The target, a DUF3263 domain-containing protein from Actinomycetes, poses a problem of mixed chemistry. Its largely helical site sets leucines and a tyrosine among many arginines and several glutamates, so a binder must cover nonpolar surface while accommodating the charges around it. The starting design is a 67-residue minibinder. All structures here are computed, and every effect on binding is a prediction rather than a measurement.

Target sequence: MALSQLDLAVLAVERRTFRRRGEKEQAVRDELDLSATRYYQRLNALLDDPEALAADPVLVGRLRRLRDERTAGRDLDVGPAPRGQRDDRQDPPG

Starting binder: SDEIEAIVDRILERFLQAASRIIDEEAAEAEDGDEEEIQRLEDRFLEFVFMPQYDLERLRRFLNSLQ

Predicted starting complex, target first:
Amino acid sequence: MALSQLDLAVLAVERRTFRRRGEKEQAVRDELDLSATRYYQRLNALLDDPEALAADPVLVGRLRRLRDERTAGRDLDVGPAPRGQRDDRQDPPG
Amino acid sequence: SDEIEAIVDRILERFLQAASRIIDEEAAEAEDGDEEEIQRLEDRFLEFVFMPQYDLERLRRFLNSLQ
């Protein structure tokens, strides 16, 4: 199913860089007529839409990874230990 | 159910406000023109934003199942 105009606008905002979150929230309010809460709820749902991935695979793929790394980090706490790449250095002076 | 949705919305709003403050404080310390650091801070903000929605969605489903 094709993305709505609002969904396309959400992707367009995510392609932009804002130094302050208040500036992003103001742009979202002014351009999309959404509160920050509604915007991020919509963004989160949009990432699960296959049409969003098709529209911008690089952006949506990266955002999905950011979301999944948070979840995967939780799951990794119960999985096998990593191959010891951290804490294997012992630098403290004796 | 309307009460559950209002509670979930309020929690997310409070979380977004706190995450925004934290990230903006770090961004204010970034060097001028350091676009890579600003992008990294944006990514960290998005991680913060996605985390509570996942847990809140599970909480919403659980509470609704109890009626």
């Amino acid at each position: 199913m094709a993305l709505s105009q609002l969904d396309l606008a959400v992707l367009a905002v995510e392609r932009r860089t804002f130094r302050r979150r208040g500036e992003k929230e103001q742009a979202v309010r002014d351009e999309l007529d959404l509160s920050a809460t509604r915007y991020y709820q919509r963004l989160n749902a949009l990432l699960d839409d296959p049409e969003a991935l098709a529209a911008d695979p690089v952006l949506v793929g990266r955002l999905r990874r950011l979301r999944d790394e948070r979840t995967a980090g939780r799951d990794l706490d119960v999985g096998p230990a990593p191959r010891g790449q951290r804490d294997d250095r012992q630098d403290p002076p004796g | 159910s309307d009460e559950i949705e209002a509670i979930v919305d309020r929690i997310l709003e409070r979380f977004l406000q706190a995450a925004s403050r934290i990230i903006d404080e770090e961004a204010a310390e970034a060097e001028d023109g350091d676009e890579e650091e600003i992008q990294r801070l944006e990514d960290r903000f998005l991680e913060f934003v996605f985390m509570p929605q996942y847990d809140l969605e599970r909480l919403r489903r659980f509470l609704n199942s109890l009626q």

In the starting model, binder helix 1 lays L12 and L16 over the target region from A36 to Q41, while binder helix 2 places F50 against target L43, N44, L47 and R67. Each round modifies the baseline, the best design so far.

## Round 1: Q53S and Y54L

Q53S with Y54L, both in helix 2, is inferior to the starting design by the score. Binder Q53 hydrogen-bonds to the backbone of target Y40 and rests on target N44, whereas serine, probably too short, holds neither contact. Position 54 loses only a faint touch on target T71 and R74. The hydrogen bond from binder D9 to target Q41 also disappears. The baseline stands.

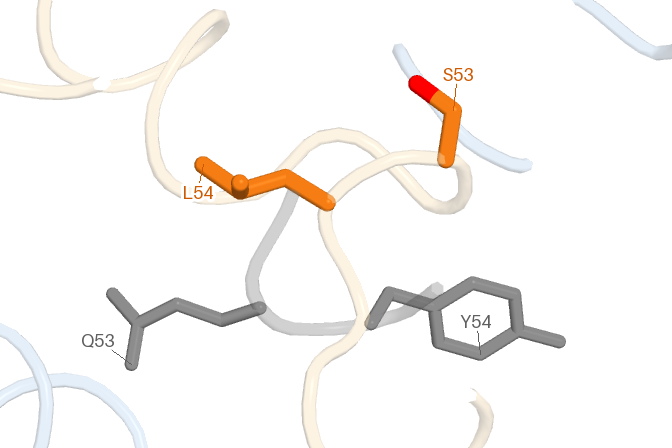
Q53S and Y54L, with the old binder overlaid on the new pose and no target residue near enough to draw; close-ups show old side chains in gray, new ones in orange and target residues in blue. Only one of the repeated predictions is pictured each time, with dashes for its possible hydrogen bonds; a bond that most other predictions lack is treated as absent in the text.

## Round 2: L12V and E31D

The score places L12V with E31D below the baseline. Leucine 12 spans target T37 and Q41, but valine reaches only T37, and binder D9 and Q53 lose their hydrogen bonds. In the binder's loop, E31 has merely grazed target R19. Reduced coverage at position 12 is therefore the likelier cause, and neither substitution is kept.

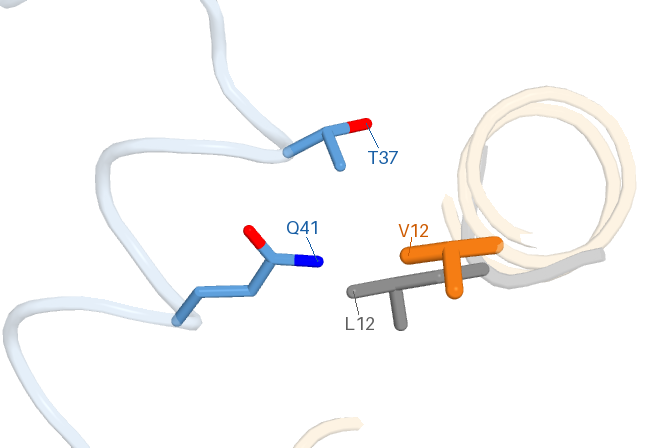
L12V beside target T37 and Q41.

## Round 3: E13Q and L46Y

Combining E13Q and L46Y gives an inferior design by the score. Tyrosine keeps the leucine's contact with target L66, adds packing on E14 and L63, and hydrogen-bonds to E14 and K24. Binder position 13 brushes target T37 either way, while binder D9 loses its bond to target Q41. The new bonds may not repay the cost of burying polar groups, although the contacts leave the result unexplained. The pair is dropped.

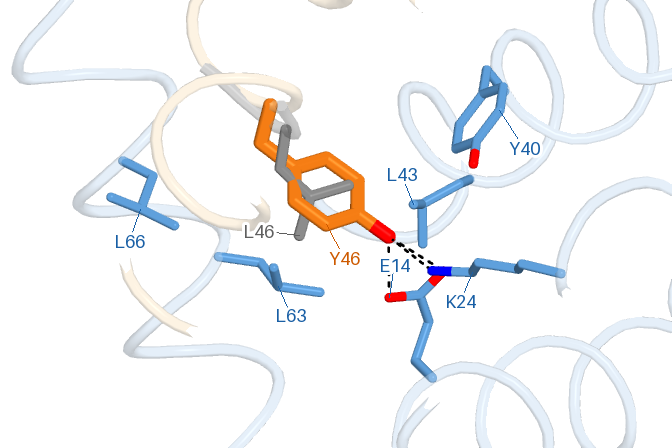
L46Y among target E14, K24, Y40, L43, L63 and L66.

## Round 4: L12F and A30V

L12F together with A30V is superior by the score. Phenylalanine keeps target T37 and now packs against Y40 in place of Q41, plausibly because a broad ring suits an aromatic neighbor. Binder V30 makes light contact with target R19, and binder F48 gains packing on target R70. The ring is an attractive explanation but is not tested alone. Both substitutions enter the baseline.

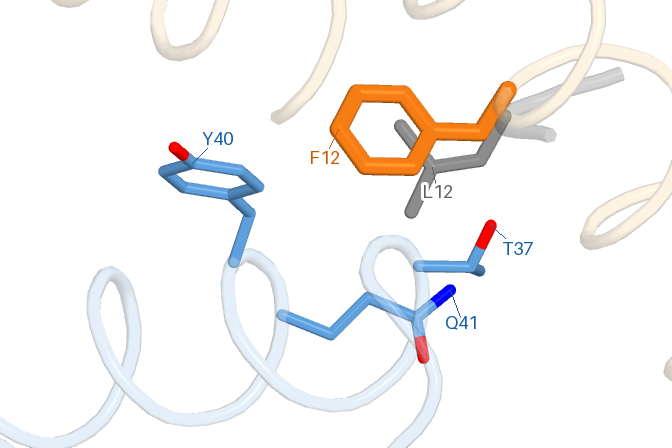
L12F with target T37, Y40 and Q41.

## Round 5: E13K and F50L

With E13K and F50L, the design is inferior by the score. Leucine 50 still meets target L43, N44, L47 and R67, exchanging L66 for L63, but binder D24 and Q53 lose their hydrogen bonds to the target backbone. Lysine 13 remains marginal to the interface. A smaller side chain may fill the hydrophobic pocket less well and unsettle the pose. The baseline is retained.

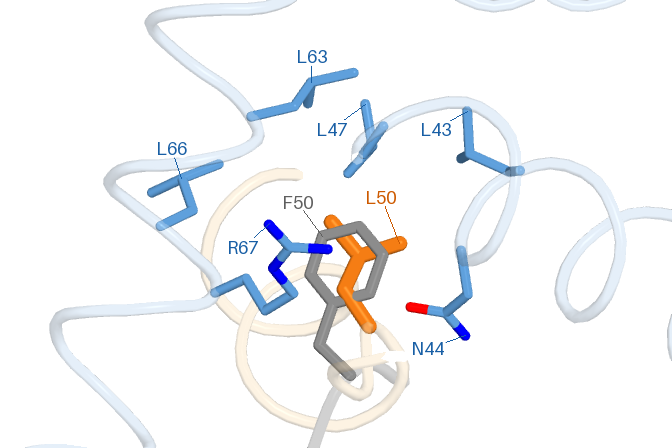
F50L among target L43, N44, L47, L63, L66 and R67.

## Round 6: D32E, E47R and F48L

The combination of D32E, E47R and F48L proves superior by the score. Binder E47 forms a salt bridge with target R70 but sits close to the like charge of target E69. Arginine pairs with E69 instead and still packs on L66, which probably relieves the repulsion. Binder L48 gives up target R70, to which the backbone of binder F50 now hydrogen-bonds, and position 32 loses a glancing contact with target R19. All three are carried forward.

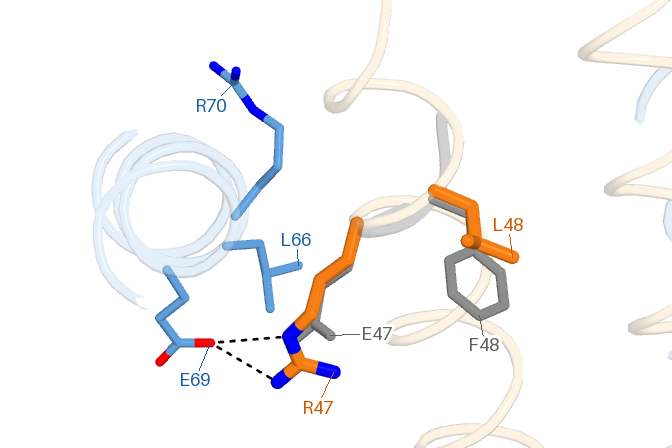
E47R and F48L near target L66, E69 and R70.

## Round 7: R44K and L48F

R44K paired with L48F is inferior by the score. Neither binder position holds a steady target contact before or after, and the restored phenylalanine does not recover its packing on target R70. The contacts offer no explanation, and the baseline is unchanged.

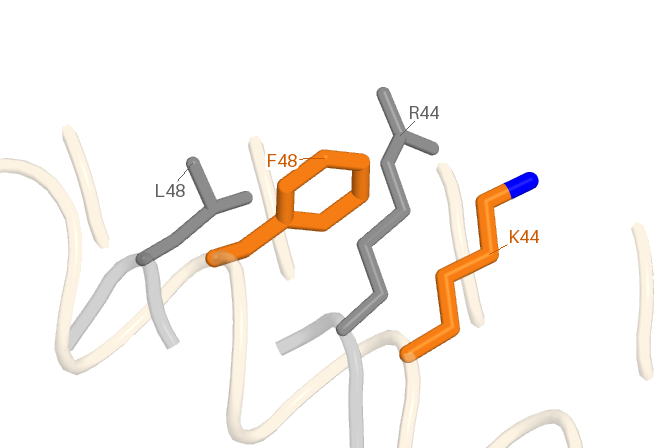
R44K and L48F, with no target residue close enough to draw.

## Round 8: E37A and R44K

E37A with R44K leaves the score about level. Both binder positions lack steady target contacts, and a salt bridge from binder D24 to target R21 lapses without evident cost. Lysine 44 thus seems tolerated, which hints that L48F is the liability in round 7. The pair is not adopted.

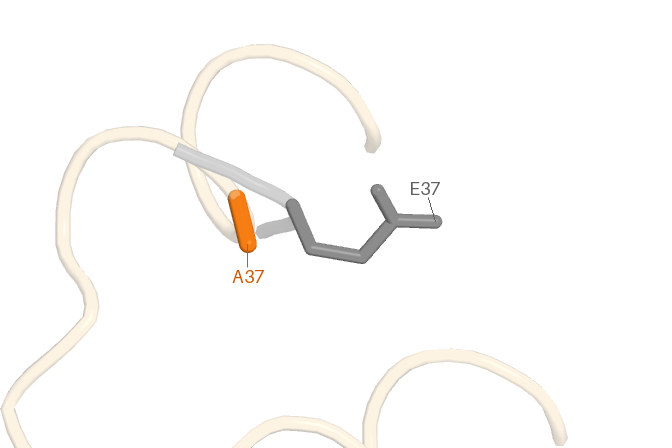
E37A, with no target residue within drawing range.

## Round 9: I38N and F50I

By the score, I38N with F50I is far inferior. Isoleucine 50 retains only target L47 and R67, losing L43, N44, L66 and the backbone bond to R70. Its branched shape seems a poor replacement for a flat ring. Asparagine 38 largely abandons the isoleucine's packing on target R19, and binder S20 detaches from target R21 and E25. Both ends of the site lose contact, so either substitution may contribute. Neither is kept.

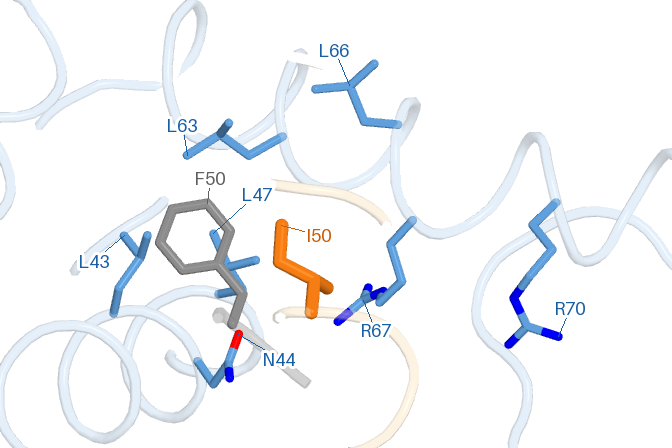
F50I with target L43, N44, L47, L63, L66, R67 and R70.

## Round 10: D24N, L48F and M51A

D24N, L48F and M51A together yield an inferior score. Asparagine 24 preserves the hydrogen bond to the backbone of target R21 but, being neutral, forms no salt bridge, and it loses packing on target R20. Alanine 51 cannot replace the methionine lying against target R70, and binder F50 loses its contacts with target L66 and R70. Binder F48 again makes no steady contact. The cause may be shared, and the baseline stays.

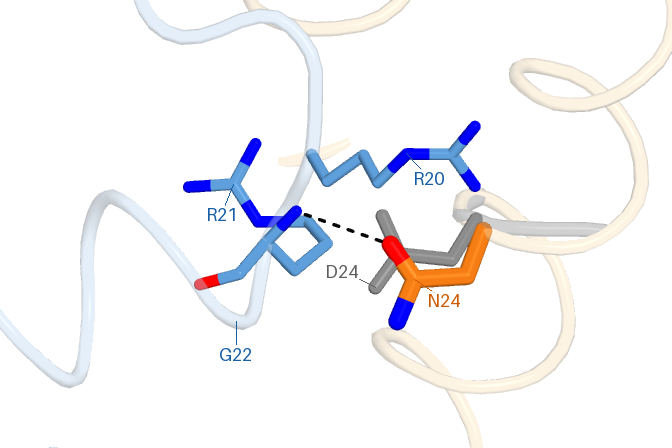
D24N near target R20, R21 and G22, with the old binder overlaid on the new pose.

## Round 11: D24N, E31P and L48F

The variant carrying D24N, E31P and L48F is far inferior by the score. Binder N24 now only packs on target R21, with neither hydrogen bond nor salt bridge. Positions 31 and 48 make no steady target contact, but proline restricts the backbone and may distort the loop between the binder's helices. This variant is discarded.

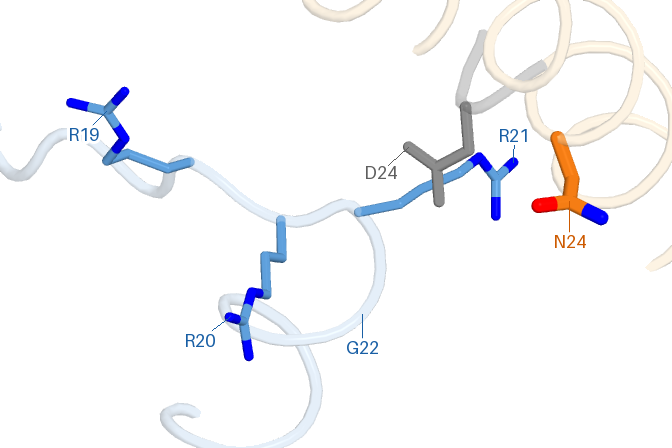
D24N alongside target R19, R20, R21 and G22.

## Round 12: D24N and A27S

The score rates D24N with A27S inferior to the baseline. Asparagine 24 scarcely reaches target R21, and serine 27 loses the alanine's slight contact with target R19. Every variant containing N24 has fared worse, consistent with this arginine-rich target loop preferring a carboxylate, although D24N never appears alone. The baseline keeps D24 and A27.

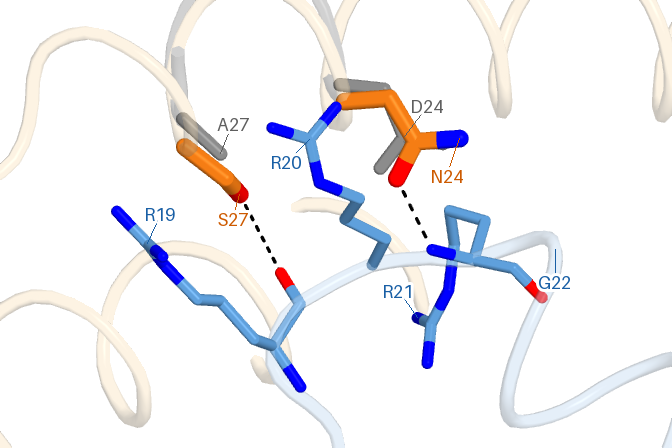
D24N and A27S beside target R19, R20, R21 and G22.

## Round 13: E35K and M51E

E35K plus M51E is inferior by the score. Glutamate 51 packs on target R70 as methionine does, but forms no salt bridge to offset its greater polarity. Binder position 35 has no steady target contact, while binder D24 loses its packing on target R20 and its salt bridge to R21. Placing an acid beside an arginine evidently does not guarantee pairing. Both substitutions are set aside.

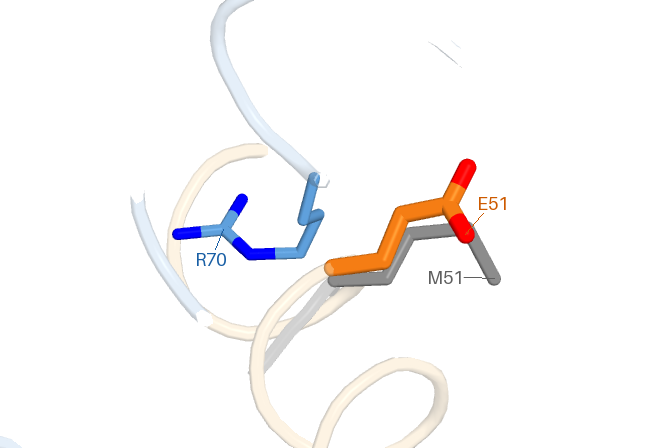
M51E next to target R70.

## Round 14: E5D and I7F

E5D with I7F, early in helix 1, is superior by the score. Neither position contacts the target steadily in either form, so the interface does not account for the gain. An effect on the binder's own packing is possible but unproven. This design becomes the baseline.

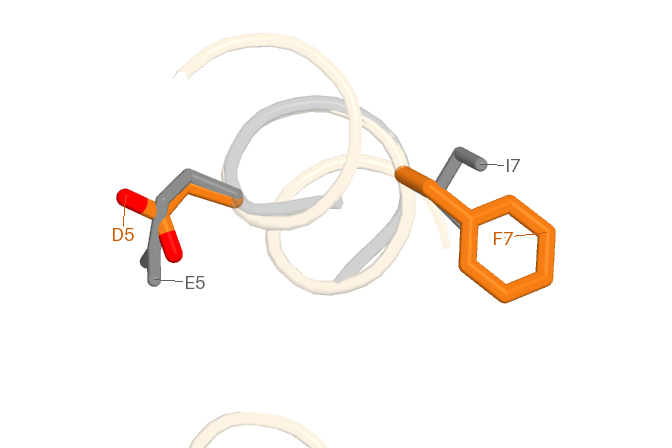
E5D and I7F, with the old binder overlaid on the new pose and no target residue near enough to draw.

## Round 15: I4V and I22P

Introducing I4V and I22P makes the design far inferior by the score. Neither isoleucine holds a target contact, yet the variant cannot be placed on the target with confidence. Proline lacks the amide hydrogen that a helix needs, and may disrupt helix 1 between the binder's contact residues S20 and D24. The baseline is unaffected.

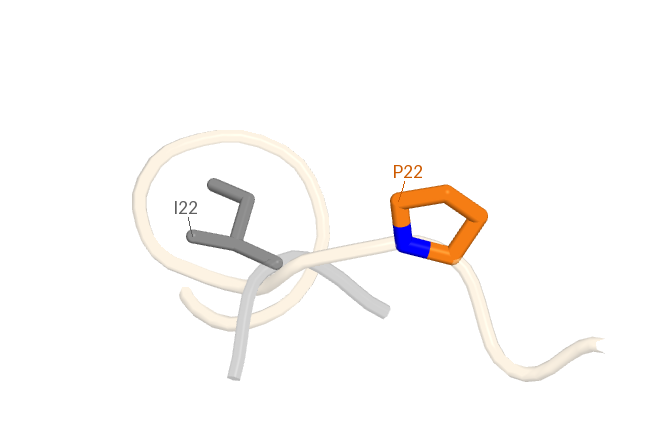
I22P, with the variant overlaid on the earlier design's pose and no target residue close enough to draw.

## Round 16: E32R and R47E

E32R with R47E produces an inferior score. Glutamate 47 packs on target L66 and R70, but the salt bridge with target E69 gives way to a close approach of like charges. Binder F50 also loses target L66, while position 32 only skims target R19 in both forms. This supports the electrostatic reading of round 6 without isolating it. R47 and E32 remain.

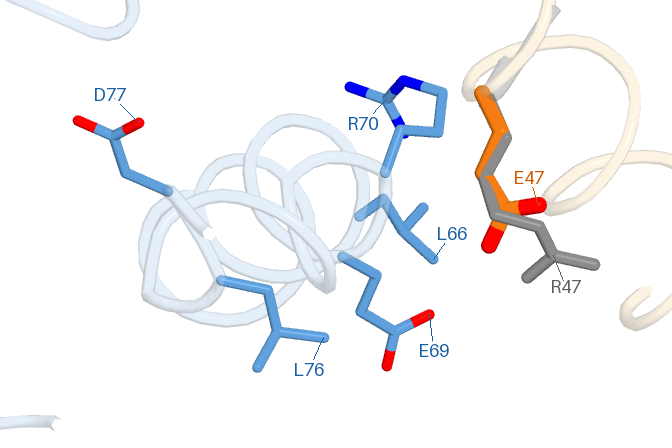
R47E among target L66, E69, R70, L76 and D77.

## Round 17: D9E and F12L

D9E combined with F12L falls below the baseline by the score. The longer glutamate keeps the salt bridge to target R38 and packs on T37 and R38, but loses the hydrogen bond to Q41. Binder F12, which here covers target T37, Y40 and Q41, loses Y40 on reverting to leucine, and binder L16 loses target A36. Both changes plausibly loosen the fit of helix 1, and neither is kept.

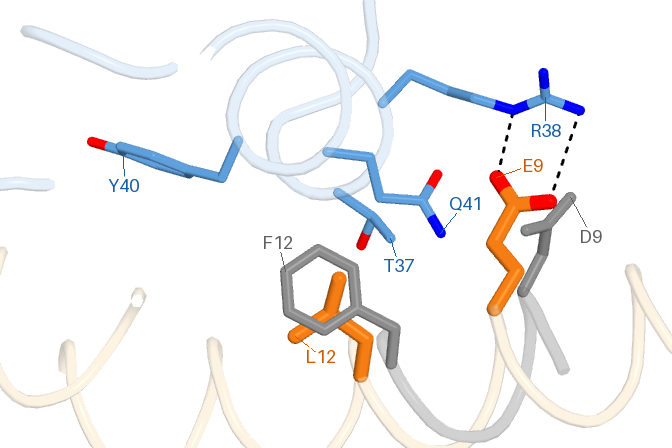
D9E and F12L with target T37, R38, Y40 and Q41.

## The final design

The best design is the baseline from round 14, carrying E5D, I7F, L12F, A30V, D32E, E47R and F48L. It is far superior to the start by the score, and its interface is predicted with confidence.

Final binder: SDEIDAFVDRIFERFLQAASRIIDEEAAEVEEGDEEEIQRLEDRFLRLVFMPQYDLERLRRFLNSLQ

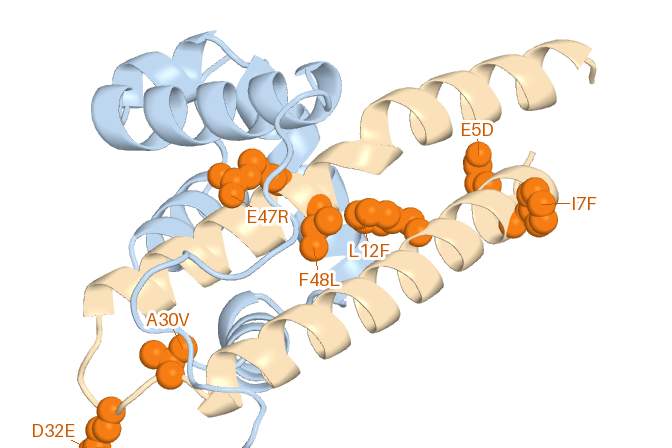
The final complex, with the target in pale blue, the binder in pale orange and side chains that differ from the start as orange spheres.

## What the target wants

The predictions favor aromatic rings at two binder positions: F12 over target T37, Y40 and Q41, and F50 in the pocket lined by target L43, L47 and L66. Binder L16, F45 and V49 complete the nonpolar cover of target Y40, while binder L46, M51 and I38 lie on target L66, R70 and R19, respectively.

Around this core, the models favor matched charges, with binder D9 at target R38, D43 at target R62 and R47 at target E69. They also favor aspartate at binder position 24, beside target R20 and R21, and a glutamine at 53 that reaches the backbone of target Y40.

Because substitutions are only tested in combination, these preferences remain inferences. The predictions argue against smaller side chains at binder positions 12 and 50, an acid facing target E69, tyrosine at 46, a return to phenylalanine at 48, and proline in helix 1 or the connecting loop.